The target was an acetyltransferase-like enzyme of the isoleucine patch superfamily, from Bacillota.

Target sequence, possibly a single domain: MKTELEKCMAGENYNCHDEIFLGFKKTTRTLLSKYNSFSYGDKEEKREILGHLFGRIGINVSVGSPFICDYGCNIYIGNNVSVNMNCTFVDCNKITIGNNVLIASNV

Starting nanobody, numbered sequentially along the chain: EVQLVESGGGLVQPGGSLRLSCAASGSTFINSVRAWYRQAPGKGRELVAGITNNGDIFYADSVKGRFTISRDNAKNTLYLQMNSLRPEDTAVYYCAFKRIPQKDDPENTYWGQGTLVTVSS

In silico complex, binder last:
């Protein structure tokens, strides 16, 4: 019987909320806790974390703290994007943000 | 960007062994799986084995007990030890790096060029 992880790797339909993915959510939440603990002026450190977290991130991108997502890897952000504070991206499915986008707080 | 290079394929007799290697270079990401896939002539590509960044390992039923996946994190290299090879194991073997979980997104999967394994008398 295939696990949900095996289905994911095989390109089959799978439940991204299955308990087998809890460890991956924990890793993301740990990284986001660090991200959300930085002072306002720590832009370089925050940008580095986003690079490890997101599926793609372009140039001139800022993401206001606090920020929450389930995994990060399904978030694709183009160039010249500003995401204001208190945004939550539920990225069980792909979320794509193009270029020249401003996302208001609490989204 | 992740680049993957396989090696270790070749011709081997039934019952023999081969060890495949996959060197990775490029960007680092959290929450990933390193995996081997294979594609036999006239068939689709199928998952063979995988290992998560947490160390969880899985195998396709057809290879369980015969193949062993492992990694060397210092060398950023993935291995597949293939024992008790059978003619049906003949395929091009690809190593892959995949961010997980993802849904229908080829942008989160990186592939090597493949290495041919032929099992025949």
């Amino acid at each position: 019987m295939k696990t949900e992880l095996e289905k994911c790797m095989a390109g089959e339909n799978y439940n991204c909320h299955d308990e087998i993915f809890l460890g991956f959510k924990k890793t993301t939440r740990t990284l986001l806790s660090k991200y959300n603990s930085f002072s306002y002026g720590d832009k370089e450190e925050k940008r580095e974390i986003l690079g490890h977290l997101f599926g793609r991130i372009g140039i001139n991108v800022s993401v206001g703290s606090p920020f929450i997502c389930d995994y990060g890897c399904n978030i694709y952000i183009g160039n010249n994007v500003s995401v204001n504070m208190n945004c939550t991206f539920v990225d069980c499915n792909k979320i794509t943000i193009g270029n020249n986008v401003l996302i208001a707080s609490n989204v | 960007e992740v680049q993957l290079v396989e090696s270790g394929g070749g011709l081997v007799q039934p019952g023999g062994s081969l060890r495949l290697s996959c060197a990775a270079s490029g960007s680092t990401f959290i929450n990933s799986v390193r995996a081997w896939y294979r594609q036999a002539p006239g068939k689709g590509r199928e998952l063979v084995a995988g290992i998560t960044n947490n160390g969880d390992i899985f195998y396709a039923d057809s290879v369980k007990g015969r193949f062993t996946i492992s990694r060397d994190n210092a060398k950023n290299t993935l291995y597949l030890q293939m024992n008790s090879l059978r003619p049906e194991d003949t395929a091009v073997y690809y190593c892959a790096f995949k961010r997980i979980p993802q849904k229908d997104d080829p942008e989160n999967t990186y592939w090597g060029q493949g290495t041919l394994v032929t099992v025949s008398s």

All structures and binding effects described here were computed, and none was measured.

## Round 1: Position 99

The CDR3 replacement R99V was predicted to weaken binding. The binder's Arg99 had hydrogen-bonded to the backbone of target Leu53 and Phe54 and rested against Cys73, whereas the variant could not be placed reliably. Valine has neither arginine's reach nor its side-chain hydrogen-bond donors, which may explain the decline. The starting design remained the parent sequence.

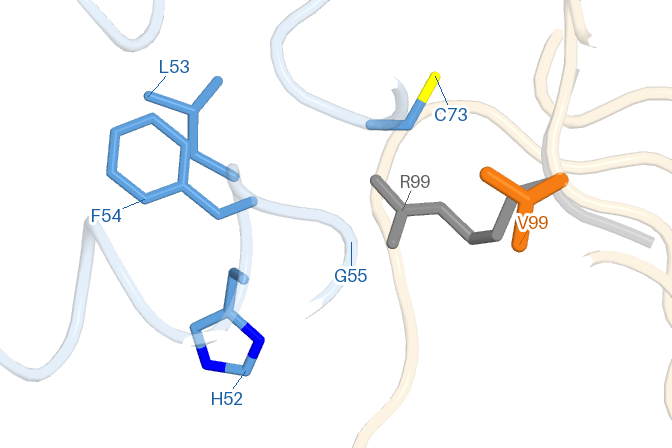
R99V near target Leu53, Phe54 and Cys73, with the old side chain gray, the new one orange and target residues blue. Each close-up shows one of several predicted models, with close polar atoms joined by dashes; the discussion ignores those that don't recur across predictions.

## Round 2: Positions 100, 101 and 105

With I100L, P101L and D105G together, predicted affinity was lower. In the parent's CDR3, Ile100 had touched target Phe24, Pro101 had nestled among Tyr14, Cys16, Phe21 and Tyr71, and Asp105 had formed a salt bridge with Lys94. Glycine could not supply that charge, but without a dependable model of the complex, no single replacement could be blamed.

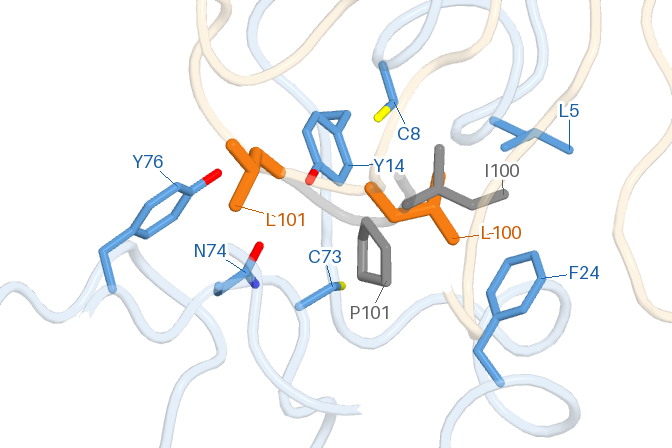
P101L and I100L with target Tyr14, Phe24 and Asn74.

## Round 3: Positions 58, 101 and 107

The predicted effect of F58R, P101S and E107M was negative, and the binding arrangement became uncertain. The binder's Phe58, in CDR2, had covered Leu5, Glu6 and Met9 on a target helix, while Glu107 had paired with target Arg56. The set put charge on a largely nonpolar patch, made position 101 polar and removed a salt bridge partner, any of which could have mattered.

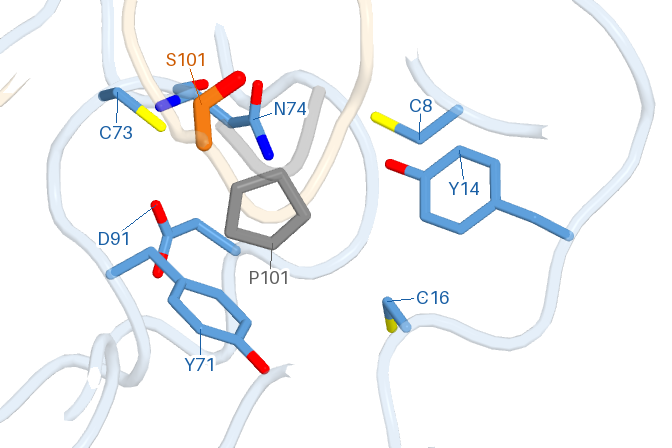
P101S, laid onto the earlier design's pose, near target Tyr14, Cys16 and Tyr71.

## Round 4: Positions 30, 31 and 58

The combination I30M, N31Y and F58P was predicted to be roughly harmless. The binder shifted, and CDR1 positions 30 and 31 lost steady contact with target Phe24, Thr27, Thr28, Leu31 and His52. Pro58 still met the same helix, and binder Val33, Leu47 and Asp56 picked up target Phe24, Ala10 and Leu5, respectively. These gains may have offset the losses. The parent sequence was retained.

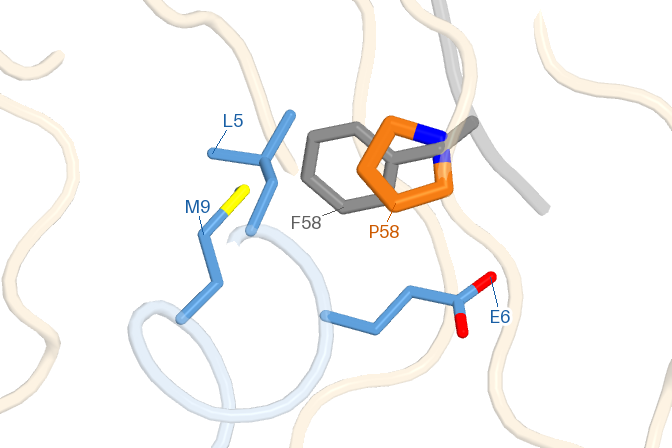
F58P beside target Leu5, Glu6 and Met9.

## Round 5: Position 100

I100V was predicted to be helpful. Valine, one carbon smaller than isoleucine, kept the contact with target Phe24, while binder Thr28 lost a hydrogen bond to target His52. The contacts did not explain the gain, although a compact side chain may have fitted more comfortably. This variant became the parent sequence.

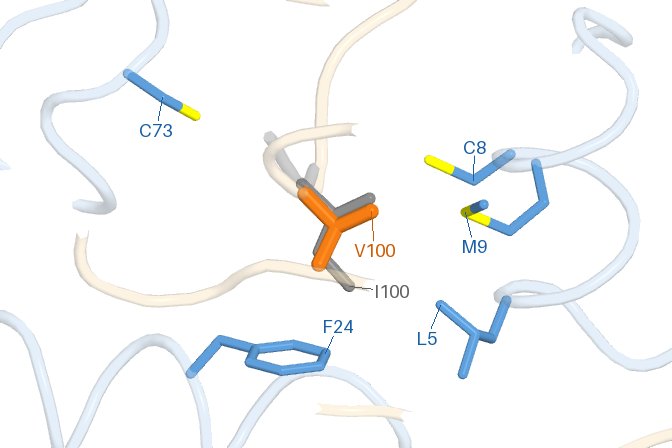
I100V with target Leu5, Met9 and Phe24.

## Round 6: Position 100

The V100L variant was predicted to bind much more weakly. Where valine had lain against target Phe24, leucine yielded no trustworthy complex. Valine and isoleucine both branch at the beta carbon, next to the backbone, whereas leucine branches farther out. Their order of preference suggested that this site favored a small, beta-branched shape.

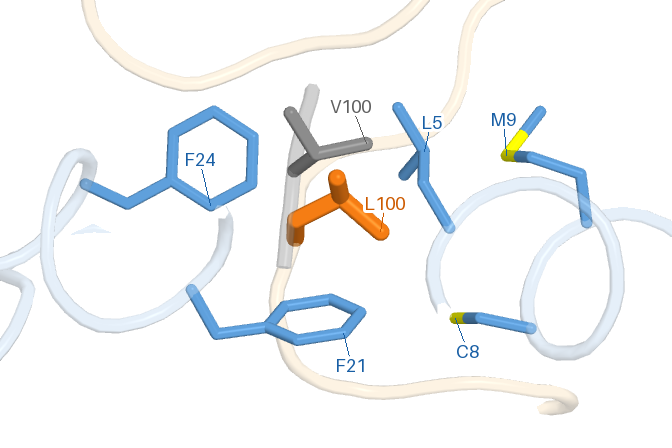
V100L near target Met9, Phe21 and Phe24.

## Round 7: Positions 54, 98 and 101

Predicted affinity fell with N54L, K98R and P101L. In CDR2, Leu54 reached target Gly23 and Phe24, where asparagine had made no lasting contact. Arg98 bonded to the backbone of target Met9 instead of Cys8, and Leu101 occupied proline's aromatic surroundings. However, binder Arg99 and Gln102 lost hydrogen bonds to target His52 and Tyr14, respectively, which perhaps outweighed the added packing.

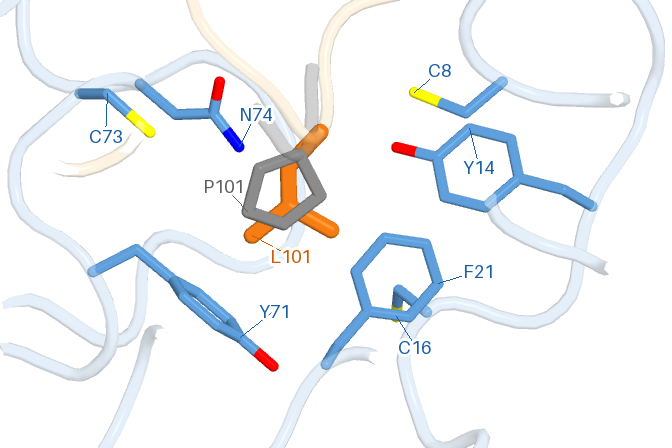
P101L among target Tyr14, Cys16, Phe21 and Tyr71.

## Round 8: Positions 30, 104 and 105

Together, I30L, D104N and D105K were predicted to be very harmful. The parent's Ile30 had fitted against target Thr27, Thr28 and Leu31, while Asp104 had only grazed Gly11. Lysine at 105 put a positive charge where aspartate had paired with target Lys94. Repulsion was plausible, but the variant's position was unresolved and the replacements were not tested separately.

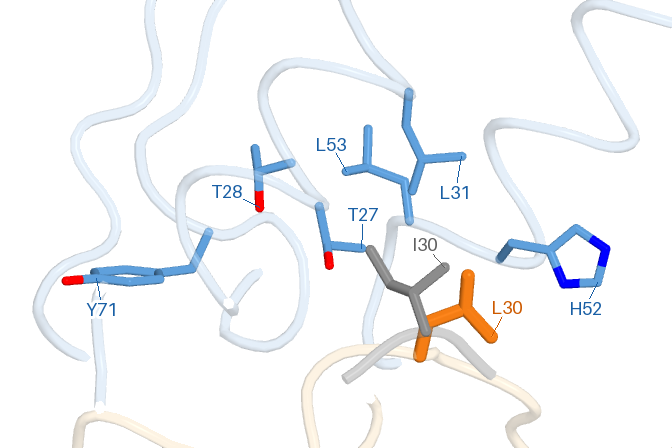
I30L near target Thr27, Thr28 and Leu31.

## Round 9: Positions 54, 101 and 102

A variant carrying N54L, P101L and Q102G was predicted to bind more weakly. Leu54 again met target Gly23 and Phe24, and Gly102 preserved the backbone hydrogen bond to Tyr14, which needed no side chain. Leu101 kept its aromatic neighbors but lost the bond to target Asn74. Despite some new contacts, CDR1 gave up packing against target Thr27, Thr28 and His52, a possible source of the decline.

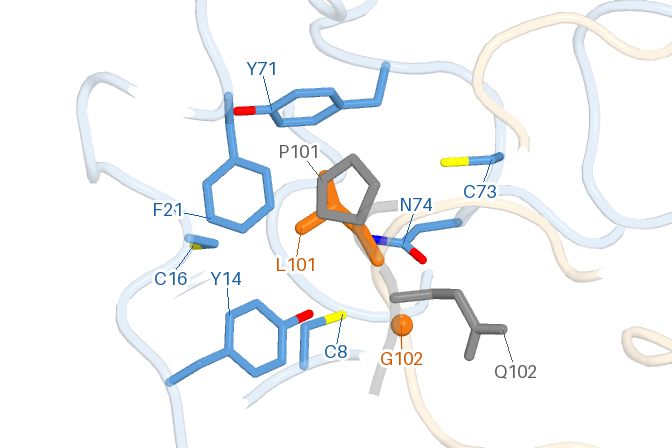
P101L and Q102G with target Tyr14, Phe21, Tyr71 and Asn74.

## Round 10: Positions 98, 103 and 105

For K98R, K103R and D105E, the predicted effect was strongly negative, and no convincing complex emerged. Binder Lys98 had bonded to the backbone of target Cys8, Lys103 to Asn13, and Asp105 to Tyr76 and Lys94. Every replacement conserved charge but lengthened the side chain, suggesting that geometry mattered at one or more of these sites.

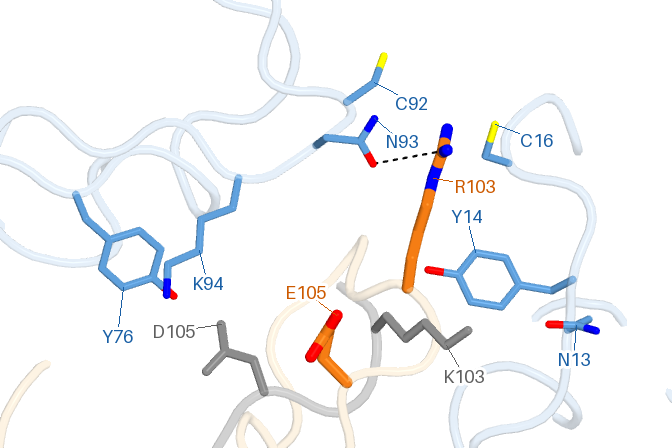
K103R and D105E near target Asn13, Tyr76 and Lys94.

## Round 11: Position 31

N31R alone sharply lowered predicted affinity. The binder's Asn31 had sat against a target helix, touching Thr27 and hydrogen-bonding to Thr28 and the Phe24 backbone. The arginine variant could not be positioned with confidence. A short, neutral amide probably suited this close approach, since tyrosine had also failed to keep these contacts in round 4, although that variant had held its predicted affinity.

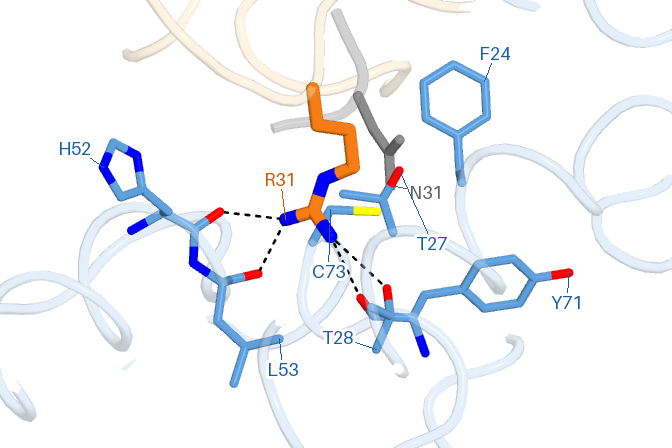
N31R near target Phe24, Thr27 and Thr28.

## Round 12: Position 101

By itself, P101L was predicted to be highly harmful. Proline had lain among target Tyr14, Phe21 and Tyr71, with its backbone bonded to Asn74, and the variant had no reliable placement. Proline's ring may have steadied CDR3 in this parent sequence. Leucine had fitted here in rounds 7 and 9, both including N54L, so its effect appeared to depend on other positions.

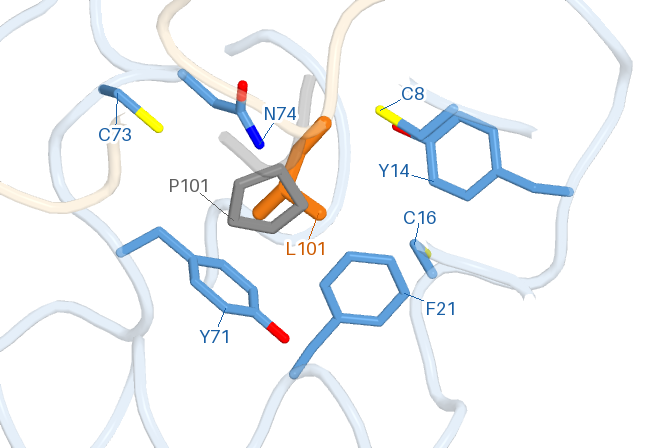
P101L near target Tyr14, Phe21, Tyr71 and Asn74.

## Round 13: Positions 58, 99 and 104

Binding was predicted to weaken with F58I, R99F and D104K. Ile58 kept phenylalanine's partners, and Lys104 stayed peripheral. Phe99 lay against target Gly55, Cys73 and Tyr76 but could not reproduce arginine's hydrogen bonds to the backbone of His52, Leu53 and Phe54. Binder Asn31 also moved from target Phe24 and Thr27 toward Tyr71 and Cys73. As in round 1, the result was consistent with a preference for hydrogen-bond donors at 99.

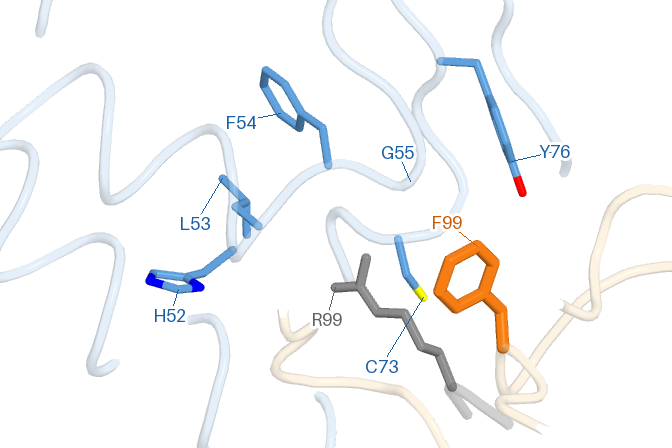
R99F with target His52, Leu53, Phe54, Cys73 and Tyr76.

## Round 14: Positions 29, 54 and 101

The variant with F29Y, N54L and P101L was predicted to bind much more tightly, and became the parent sequence. Tyr29 kept the contact with target His52, and Leu54 added packing on Gly23 and Phe24. Leu101 left target Tyr14 for Lys25 while retaining Phe21, Tyr71 and the bond to Asn74. CDR1 drew closer, with Thr28 regaining its hydrogen bond to target His52 and Ile30 packing against His52 and Leu53, although binder Lys98, Gln102 and Asp105 lost hydrogen bonds.

Both leucines had been present in rounds 7 and 9, so tyrosine may have helped the loops settle. Those rounds had also altered position 98 or 102, however, and the credit belonged to the combination.

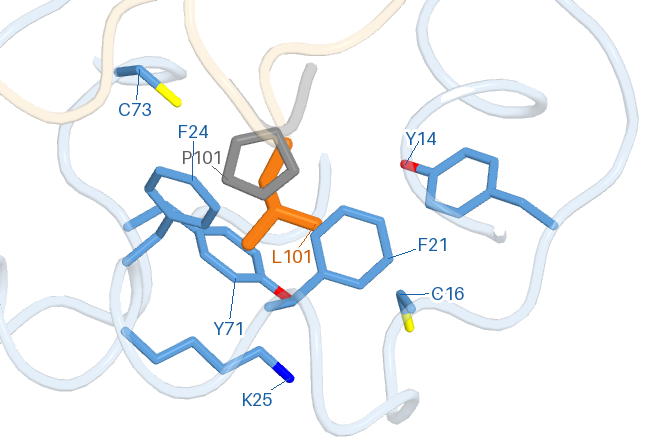
P101L among target Phe21, Lys25 and Tyr71.

## Round 15: Positions 29, 33 and 108

Predicted affinity was far lower with Y29R, V33L and N108H. In the parent, Tyr29 had rested on target His52, Val33 on Met9, and Asn108 had hydrogen-bonded to Tyr76. Losing the aromatic ring or crowding either smaller site could have been responsible, but the model was too uncertain to distinguish these possibilities.

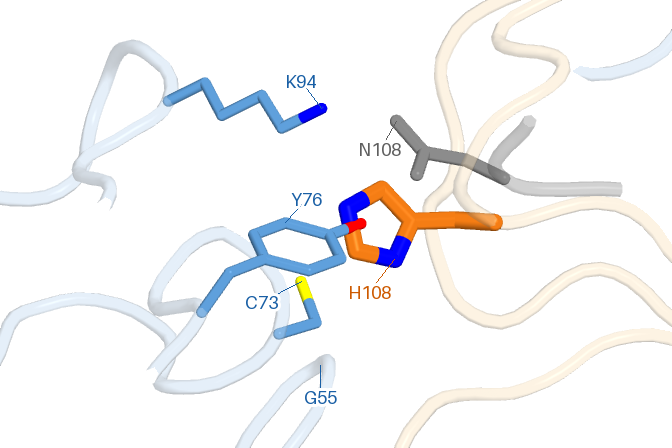
N108H, laid onto the earlier design's pose, near target Cys73, Tyr76 and Lys94.

## Round 16: Positions 54, 104 and 108

L54Q, D104S and N108D had a large negative predicted effect, leaving no well-defined complex. Glutamine put a polar group where leucine had covered target Gly23 and Phe24, and Asp108 introduced charge at the hydrogen bond to target Tyr76. Either seemed a likelier cause than the change at marginal position 104, though none was isolated.

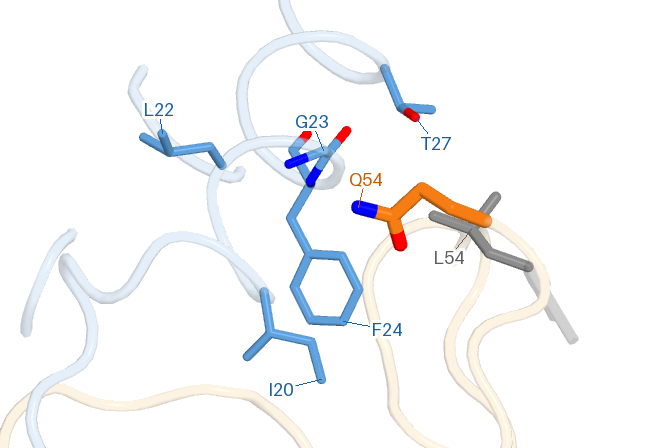
L54Q near target Gly23, Phe24 and Thr27.

## The resulting design

The best design overall came from round 14 and carried F29Y, N54L, I100V and P101L. It was predicted to bind much more tightly than the starting nanobody, with moderate confidence in the modelled interface.

Final sequence: EVQLVESGGGLVQPGGSLRLSCAASGSTYINSVRAWYRQAPGKGRELVAGITNLGDIFYADSVKGRFTISRDNAKNTLYLQMNSLRPEDTAVYYCAFKRVLQKDDPENTYWGQGTLVTVSS

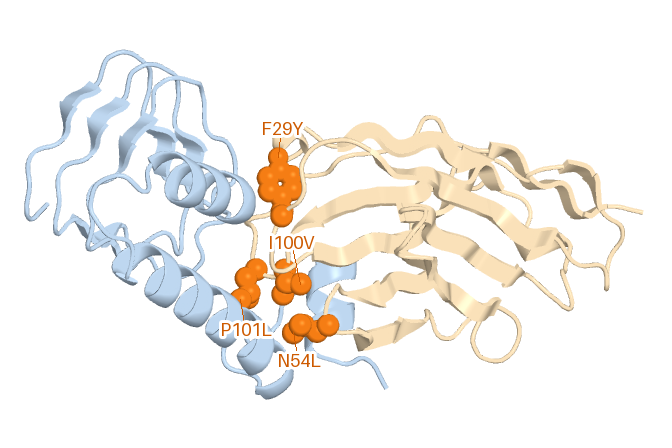
The whole final complex, with the target pale blue, the binder pale orange and side chains differing from the start as orange spheres.

## What the predictions favored

The predictions favored nonpolar coverage of target Phe21 and Phe24, with compact valine at binder position 100 and, in the right combination, leucines at 54 and 101. An aromatic residue at 29 and isoleucine at 30 covered target His52 and the nearby helix. Binder Val33, Leu47 and Phe58 surrounded target Met9, with other nonpolar residues able to keep the contacts at 58.

Around this packing, the favored polar residues were a short amide at 31, arginine at 99 for the backbone of target residues 52 to 54, aspartate at 105 for target Lys94, and asparagine at 108 for target Tyr76. The evidence for 105 and 108 came only from contacts and combined replacements.

The clearest choices to avoid were leucine at 100, arginine at 31, nonpolar residues at 99, and leucine at 101 without supporting changes. Even replacements that conserved charge or hydrophobicity could lower predicted affinity, so each side chain had to be judged by its shape and its neighbors as well as its chemistry.